# Tuning a nanobody against a Roseobacter DUF3489 protein

The target is a DUF3489 domain-containing protein from an uncultured Roseobacter sp.

Target sequence: MTITHSSNQRTGVSGRARARPTRQAELRKLLARKSGASIAQIQKTFGWQPHTVRAAISAQRKSGSVIVRSKTDKGSMYRIVEESGSQ

Starting nanobody, numbered sequentially along the chain: EVQLVESGGGLVQAGGSLRLSCAASGRTSSISAVGWFRQAPGKERTFVARIKLASGSTYYADSVKGRFTISRDNAKNTVYLQMNSLKPEDTAIYYCAAPLRGELEGIFEYWGQGTQVTVSS

Here is the predicted structure of the unmutated complex.
């Protein structure tokens, strides 16, 4: 389910041009940055509710990414420190 | 609530070996895995290895495969990192870390204070 399109999904959404990365790939890029990202930053970037953001982070970890959490004055920051396709 | 203490760091010649220990105390039943991370001067902290405490399942960064071995002694609440064939690029502060149980389980959050490893050429 793509969050940007609501509950009435269209099959054509997945058929967008290959020049645009998937939401999962975009999230992975954001989390792989030096600073990582907070829940709020991810919400703003993707238009997601907090529970959807947490589920997406969990999916990244379950796909094999090693994720660390650090506290900052802007809240908890999540960062991918190792991208693995396997466990 | 969970405290992690690293030990075993030091100065070693290239090609040498060291064994690091990560002793856990406090609410150790709340941790499901232990990971080792390292940070060289002026660089970001990077992943080294991880072990799941129940299954013993391990995972290694490519840069250390075949040279480093992570292991556990659950009776002592201790995880080890055996580092063989050390290279100058392995010089770093080594941190152990454990994930928080709960909503975002498996995300490393509890950190030790670190132990210095210096590999001279």
């Amino acid at each position: 389910m793509t969050i940007t399109h609501s509950s009435n999904q269209r099959t054509g959404v997945s058929g967008r041009a290959r020049a645009r990365p998937t939401r999962q790939a975009e999230l992975r890029k954001l989390l792989a940055r030096k600073s990582g990202a907070s829940i709020a930053q991810i919400q703003k970037t993707f238009g997601w509710q907090p529970h959807t953001v947490r589920a997406a982070i969990s999916a990244q970890r379950k796909s094999g990414s090693v994720i660390v959490r650090s506290k900052t004055d802007k809240g908890s920051m999540y960062r991918i420190v190792e991208e693995s396709g396997s466990q | 609530e969970v405290q992690l203490v690293e030990s075993g760091g030091g100065l070693v010649q290239a090609g040498g070996s060291l064994r690091l220990s990560c002793a856990a105390s406090g609410r150790t039943s709340s941790i499901s895995a232990v990971g080792w991370f390292r940070q060289a001067p002026g660089k970001e902290r990077t992943f080294v290895a991880r072990i799941k405490l129940a299954s013993g399942s391990t995972y290694y960064a490519d840069s250390v495969k075949g040279r480093f071995t992570i292991s556990r002694d659950n009776a002592k609440n201790t995880v080890y990192l055996q580092m063989n064939s050390l290279k100058p690029e392995d010089t770093a502060i080594y941190y152990c870390a454990a994930p928080l149980r709960g909503e975002l389980e498996g995300i490393f959050e509890y950190w030790g204070q670190g132990t210095q490893v210096t590999v001279s050429s």

Nothing here comes from the bench: every structure and every effect is a computational prediction.

## 1. E103->Y

The substitution E103->Y, in the nanobody's CDR3 loop, ranks worse than the starting design. The original glutamate forms a salt bridge with R54, on a target helix. Tyrosine is bulkier and uncharged, so losing that pairing is a plausible cost, though the mutant's placement is too uncertain to confirm it. The starting design remains the current lead.

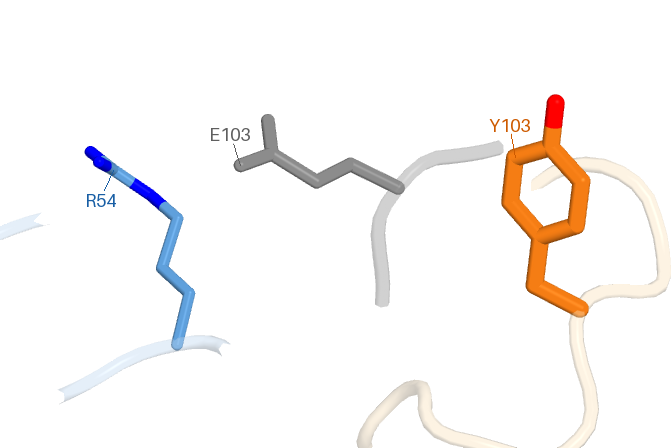
E103->Y laid onto the starting pose near R54, with the old side chain in gray, the new one in orange and the target in blue. In every panel, a dashed line is a polar contact in that particular model; a bond that most other predictions lack is treated as absent in the text.

## 2. R50->S, Y59->F, I107->F

With R50->S, Y59->F and I107->F, computed binding goes down. In CDR2, R50 only grazes the target's Q87, while Y59 hydrogen bonds to the target's E82 and S84. In CDR3, I107 nestles against the target's I67, V68, R69 and Y78. Phenylalanine removes the hydroxyl at 59 and may crowd the site at 107, but there is no reliable model of the complex to assign blame.

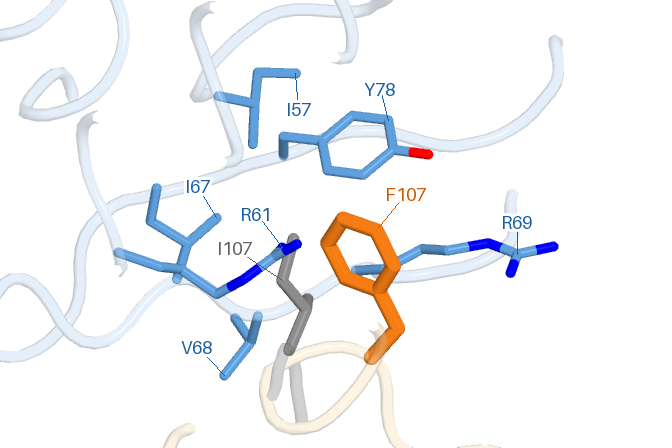
I107->F among target residues including I67, V68, R69 and Y78.

## 3. E103->D, E105->P, G106->E

The CDR3 trio E103->D, E105->P and G106->E is expected to hurt. Aspartate shortens the side chain that reaches the target's R54. Proline constrains the backbone where E105 hydrogen bonds to the target's R61, and glutamate replaces a flexible glycine that brushes R61 and I67. Any of these could disturb the loop, and the prediction finds no clear binding position.

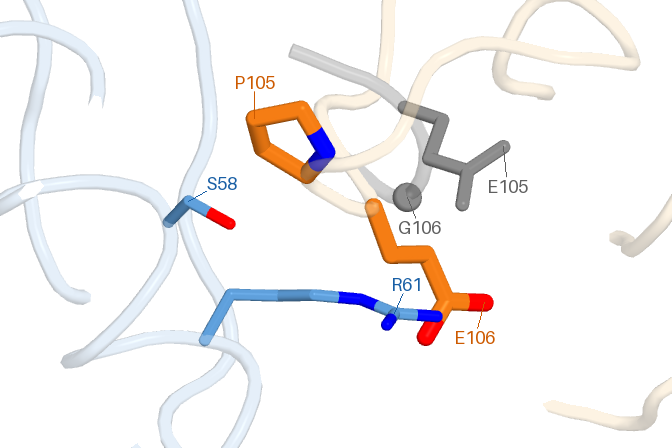
G106->E and E105->P beside the target's S58 and R61.

## 4. E103->Q, F108->Y, E109->D

Combining E103->Q, F108->Y and E109->D ranks worse. In the current lead, F108 rests on the target's V66 and V68 while its backbone hydrogen bonds to the backbone of I67 and R69, along a target strand. Next door, E109 forms a salt bridge with R69. The mutant neutralizes one acid, shortens another and adds a hydroxyl near a greasy surface. Its pose is unresolved, so the individual costs are unknown.

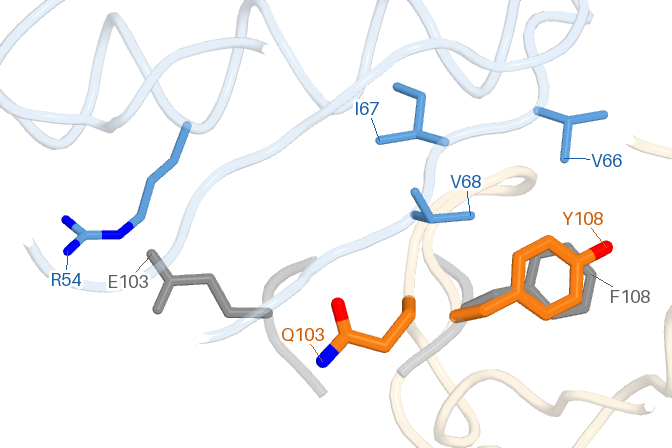
F108->Y and E103->Q laid onto the earlier pose, with the target's R54, V66, I67 and V68.

## 5. Y59->F, G106->S, F108->A

The set Y59->F, G106->S and F108->A is computed to be unfavorable. It removes the CDR2 hydroxyl, restricts the CDR3 glycine and strips away the ring covering the target's V66 and V68. Alanine could offer those valines little contact, which is one possible explanation, but the mutant has no dependable pose to inspect.

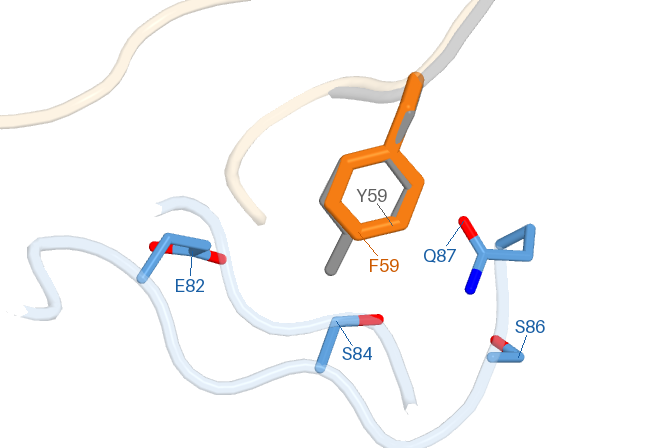
Y59->F laid onto the earlier pose near the target's E82, S84, S86 and Q87.

## 6. L100->G

With L100->G alone, computed binding goes up. Neither the leucine nor the glycine makes a persistent contact with the target, so contacts do not explain the gain. Glycine might let CDR3 settle more easily into its bound shape. This mutant becomes the current lead.

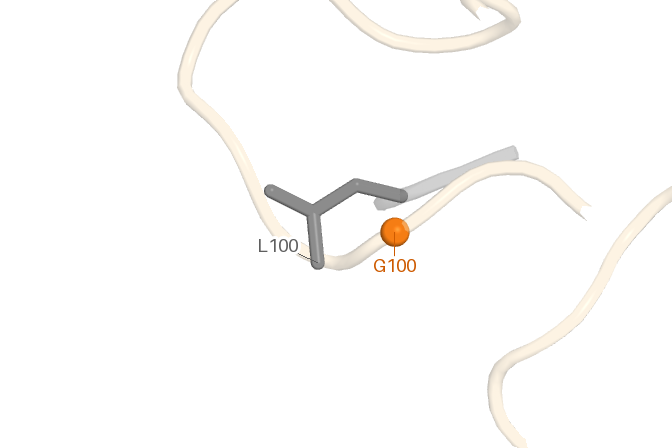
L100->G, with no target residue close enough to be drawn.

## 7. F108->I

On its own, F108->I ranks far worse. The current lead's phenylalanine lies against the target's V66, with its backbone paired to I67 and R69. Isoleucine is also hydrophobic, but it is smaller and branches close to the backbone. The mutant cannot be placed with confidence, suggesting that the shape change is poorly tolerated in this version of the loop. F108 stays.

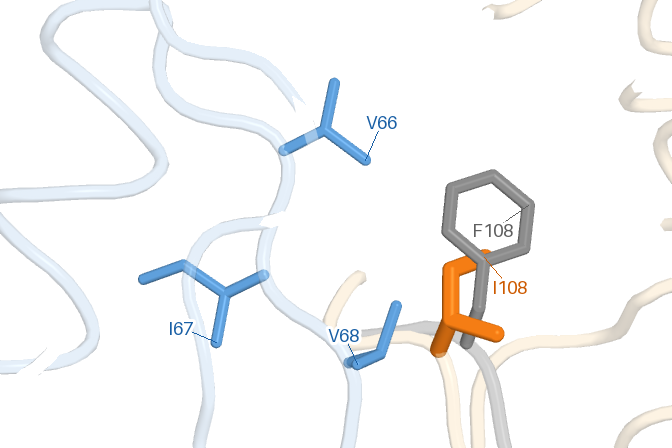
F108->I beside the target's V66, I67 and V68.

## 8. Y59->F, G106->A, F108->H

Computed binding goes down sharply with Y59->F, G106->A and F108->H. Histidine keeps a ring at 108 but brings polar nitrogens toward the target's V66. Alanine limits backbone freedom near the target's R61, and F59 cannot make the tyrosine's side-chain hydrogen bonds. No convincing complex emerges to separate these effects.

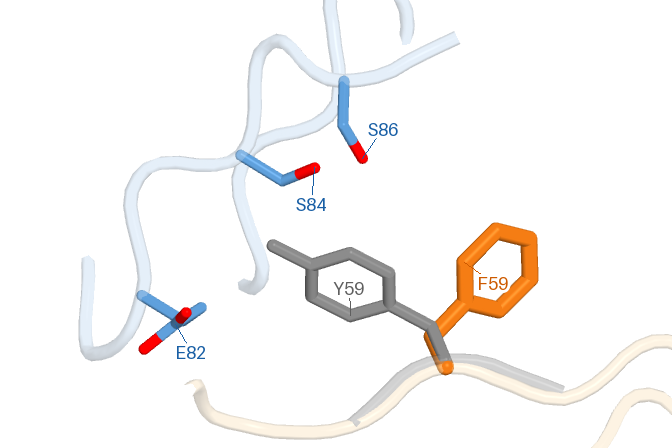
Y59->F laid onto the earlier pose beside the target's E82, S84 and S86.

## 9. Y59->F, I107->S, E109->L

Together, Y59->F, I107->S and E109->L are expected to hurt badly. Serine is small and polar, a poor stand-in for an isoleucine tucked against the target's I67, V68, R69 and Y78. Leucine cannot form a salt bridge with R69. The pose is again uncertain, and although Y59->F recurs in losing mutants, it always has company, so its own effect is unknown.

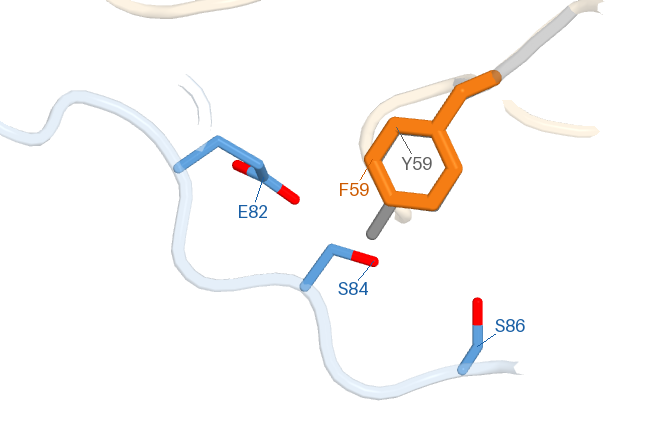
Y59->F overlaid on the earlier pose, with the target's E82, S84 and S86.

## 10. Y59->M, L104->I, E105->S

The combination Y59->M, L104->I and E105->S ranks better. Methionine gives up the hydrogen bonds to the target's E82 and S84 and instead leans on V66 and E82, so those bonds are evidently dispensable here. I104 keeps the leucine's contacts with the target's R54, I57 and Y78 and adds S58. S105 preserves the hydrogen bond to R61, which uses the nanobody's backbone and needs no glutamate.

The nanobody's I107 also gains contact with R61. Snugger packing along the target helix may contribute, though no single substitution can take the credit. All three enter the current lead.

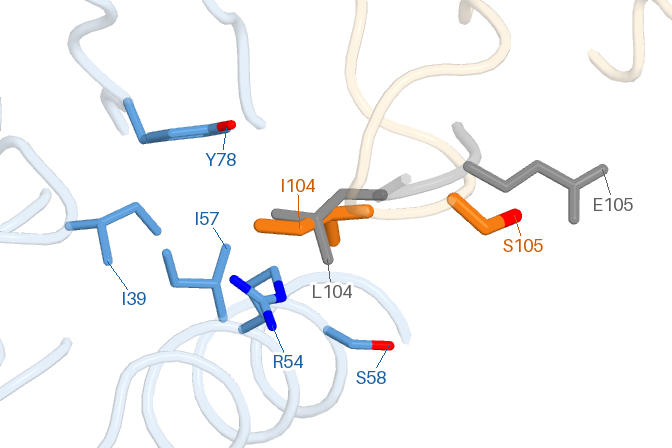
L104->I and E105->S with the target's I39, R54, I57, S58 and Y78.

## 11. I104->M, S105->D, F108->Y

Making I104->M, S105->D and F108->Y is computed to be unfavorable. D105 retains the backbone bond to the target's R61, and Y108 keeps the phenylalanine's packing and strand pairing. However, M104 no longer touches the target's S58, and the nanobody's I107 loses R61. A looser fit against the helix is a reasonable guess, and the current lead is unchanged.

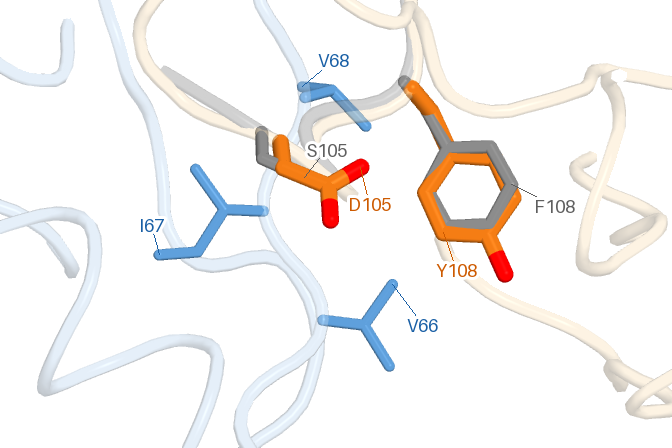
F108->Y and S105->D, shown with the target's V66, I67 and V68.

## 12. I104->E, S105->Q, F108->L

The mutant carrying I104->E, S105->Q and F108->L ranks far worse and has no trustworthy pose. Although the target's R54 is nearby, I104 also packs against I57 and Y78, where burying a charged glutamate could be costly. Glutamine adds bulk at 105, and leucine replaces the ring over the target's V66 and V68, so the cause remains open.

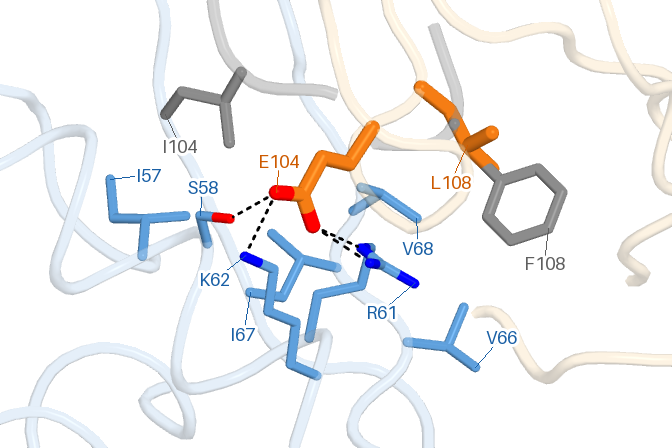
F108->L and I104->E near target residues including I57, S58, R61, V66 and V68.

## 13. P99->A, I107->V, F108->I

With P99->A, I107->V and F108->I, computed binding goes up. Position 99 has no lasting target contact as either residue. V107 lets go of the target's R61 but holds I67, V68, R69 and Y78. I108 loses V66 while keeping V68 and the backbone pairing.

Elsewhere, the nanobody's E103 gains a hydrogen bond to the target's Y78, and framework residue E44 gains a salt bridge with R79. Other framework contacts disappear: F37 with the target's V66, F47 with V81, and the R45 backbone bond to R79.

F108->I ranked far worse alone in mutant 7, so its effect appears to depend on its surroundings. Perhaps removing the proline or trimming residue 107 lets the loop accommodate it. The three substitutions are carried into the current lead.

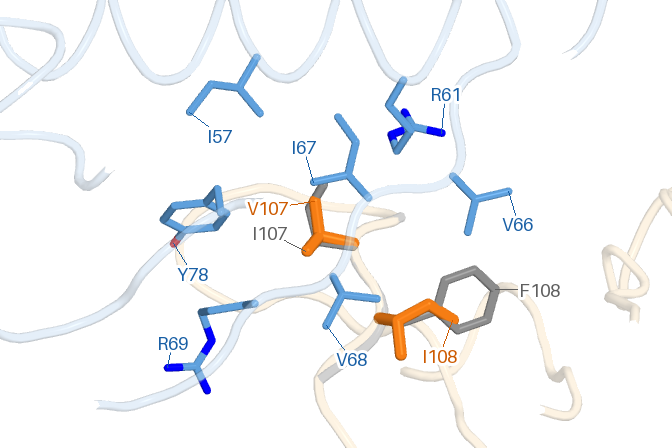
I107->V and F108->I against target residues including V66, I67, V68, R69 and Y78.

## 14. I104->T, G106->R, E109->V

The trio I104->T, G106->R and E109->V is computed to be strongly unfavorable. Threonine offers less hydrophobic surface to the target's I57 and Y78, arginine puts a bulky positive group near the target's R61, and valine removes the charge that pairs with R69. Each is a plausible liability, but the complex is too poorly defined to say which matters.

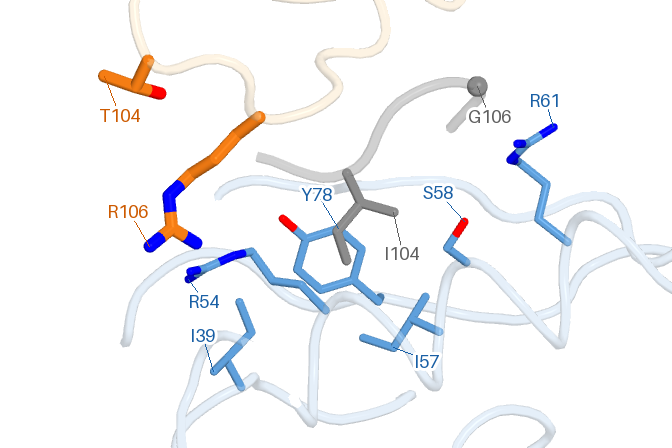
I104->T and G106->R laid onto the earlier pose near target residues including R54, I57, R61 and Y78.

## 15. V107->F

The single substitution V107->F sends computed binding down steeply. Valine fits among the target's I67, V68, R69 and Y78, as isoleucine did before it. With phenylalanine, the prediction no longer settles on a pose. The ring is probably too large for this site, which is consistent with mutant 2. Valine stays.

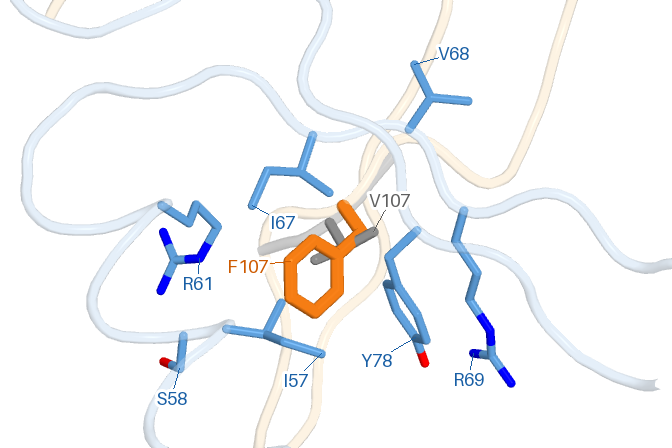
V107->F with target residues including R61, I67, V68, R69 and Y78.

## 16. E109->R

Reversing a charge with E109->R ranks far worse. The arginine still lies against the target's R69, but a salt bridge has become a close encounter between positive charges. The framework contacts shift too: E44 loses its salt bridge to the target's R79, F47 loses V66, and F37 trades V81 for V66. Lost attraction and added repulsion are the likeliest explanation, and E109 is kept.

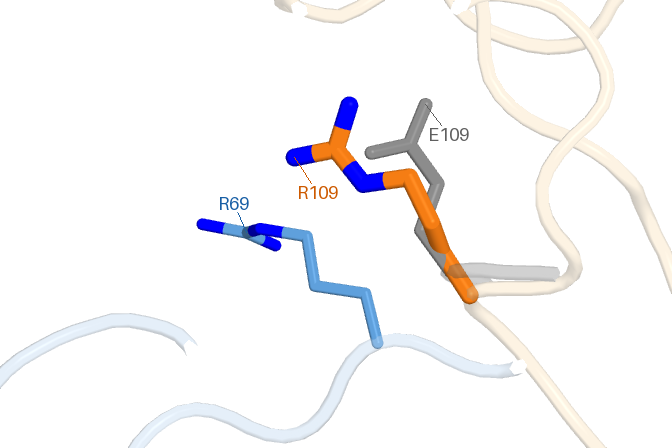
E109->R next to the target's R69.

## 17. M59->Y, V107->I, I108->F

Restoring the starting residues with M59->Y, V107->I and I108->F is expected to hurt. Y59 hydrogen bonds to the target's E82 but loses the methionine's contact with V66. I107 regains the target's R61, while the nanobody's F108 and F37 both regain V66. These recovered contacts do not explain the drop, a reminder that touching more of the target need not improve a prediction. The current lead stands.

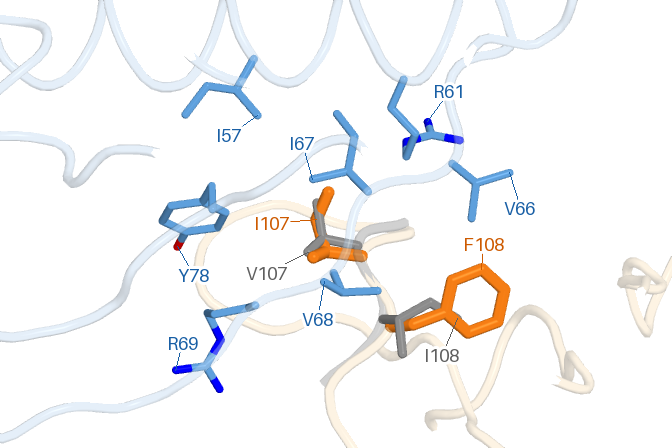
V107->I and I108->F beside target residues including R61, V66, V68, R69 and Y78.

## What this target wants

The best design is mutant 13, which carries Y59->M, P99->A, L100->G, L104->I, E105->S, I107->V and F108->I. It ranks far better than the start, and its predicted interface is moderately confident.

Final sequence: EVQLVESGGGLVQAGGSLRLSCAASGRTSSISAVGWFRQAPGKERTFVARIKLASGSTMYADSVKGRFTISRDNAKNTVYLQMNSLKPEDTAIYYCAAAGRGEISGVIEYWGQGTQVTVSS

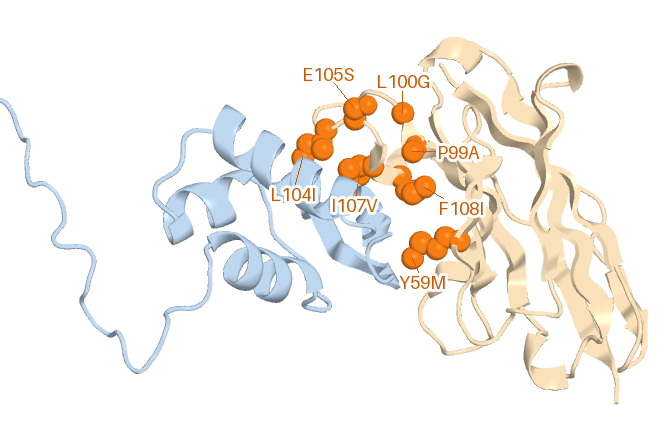
The final complex, with the target in pale blue, the nanobody in pale orange and the changed side chains as orange spheres.

The predictions favor a CDR3 that pairs its backbone at 108 with the target's I67 and R69, surrounded by compact hydrophobic side chains. Isoleucine at 104 fits against the target's R54, I57, S58 and Y78. Valine or isoleucine suits 107. Position 108 covers the target's V68 with phenylalanine or, in a suitable loop, isoleucine.

They also favor keeping the nanobody's acids: E109 pairs with the target's R69, and E103 meets R54 in the starting design and Y78 in the final one. Serine is enough at 105, where the backbone bonds to the target's R61. Glycine at 100 is expected to help without a steady target contact.

Outside CDR3, the best model spreads M59 over the target's V66, E82 and S84. Framework residues F37, F47 and W111, never varied here, cover the strand surface around V66 and V68, while E44 pairs with the target's K34 and R79.

The clearest things the predictions disfavor are phenylalanine at 107, arginine at 109 and tyrosine at 103. Replacing G106 or putting a polar residue at 104 or 107 also looks risky, though those substitutions only appear in combinations.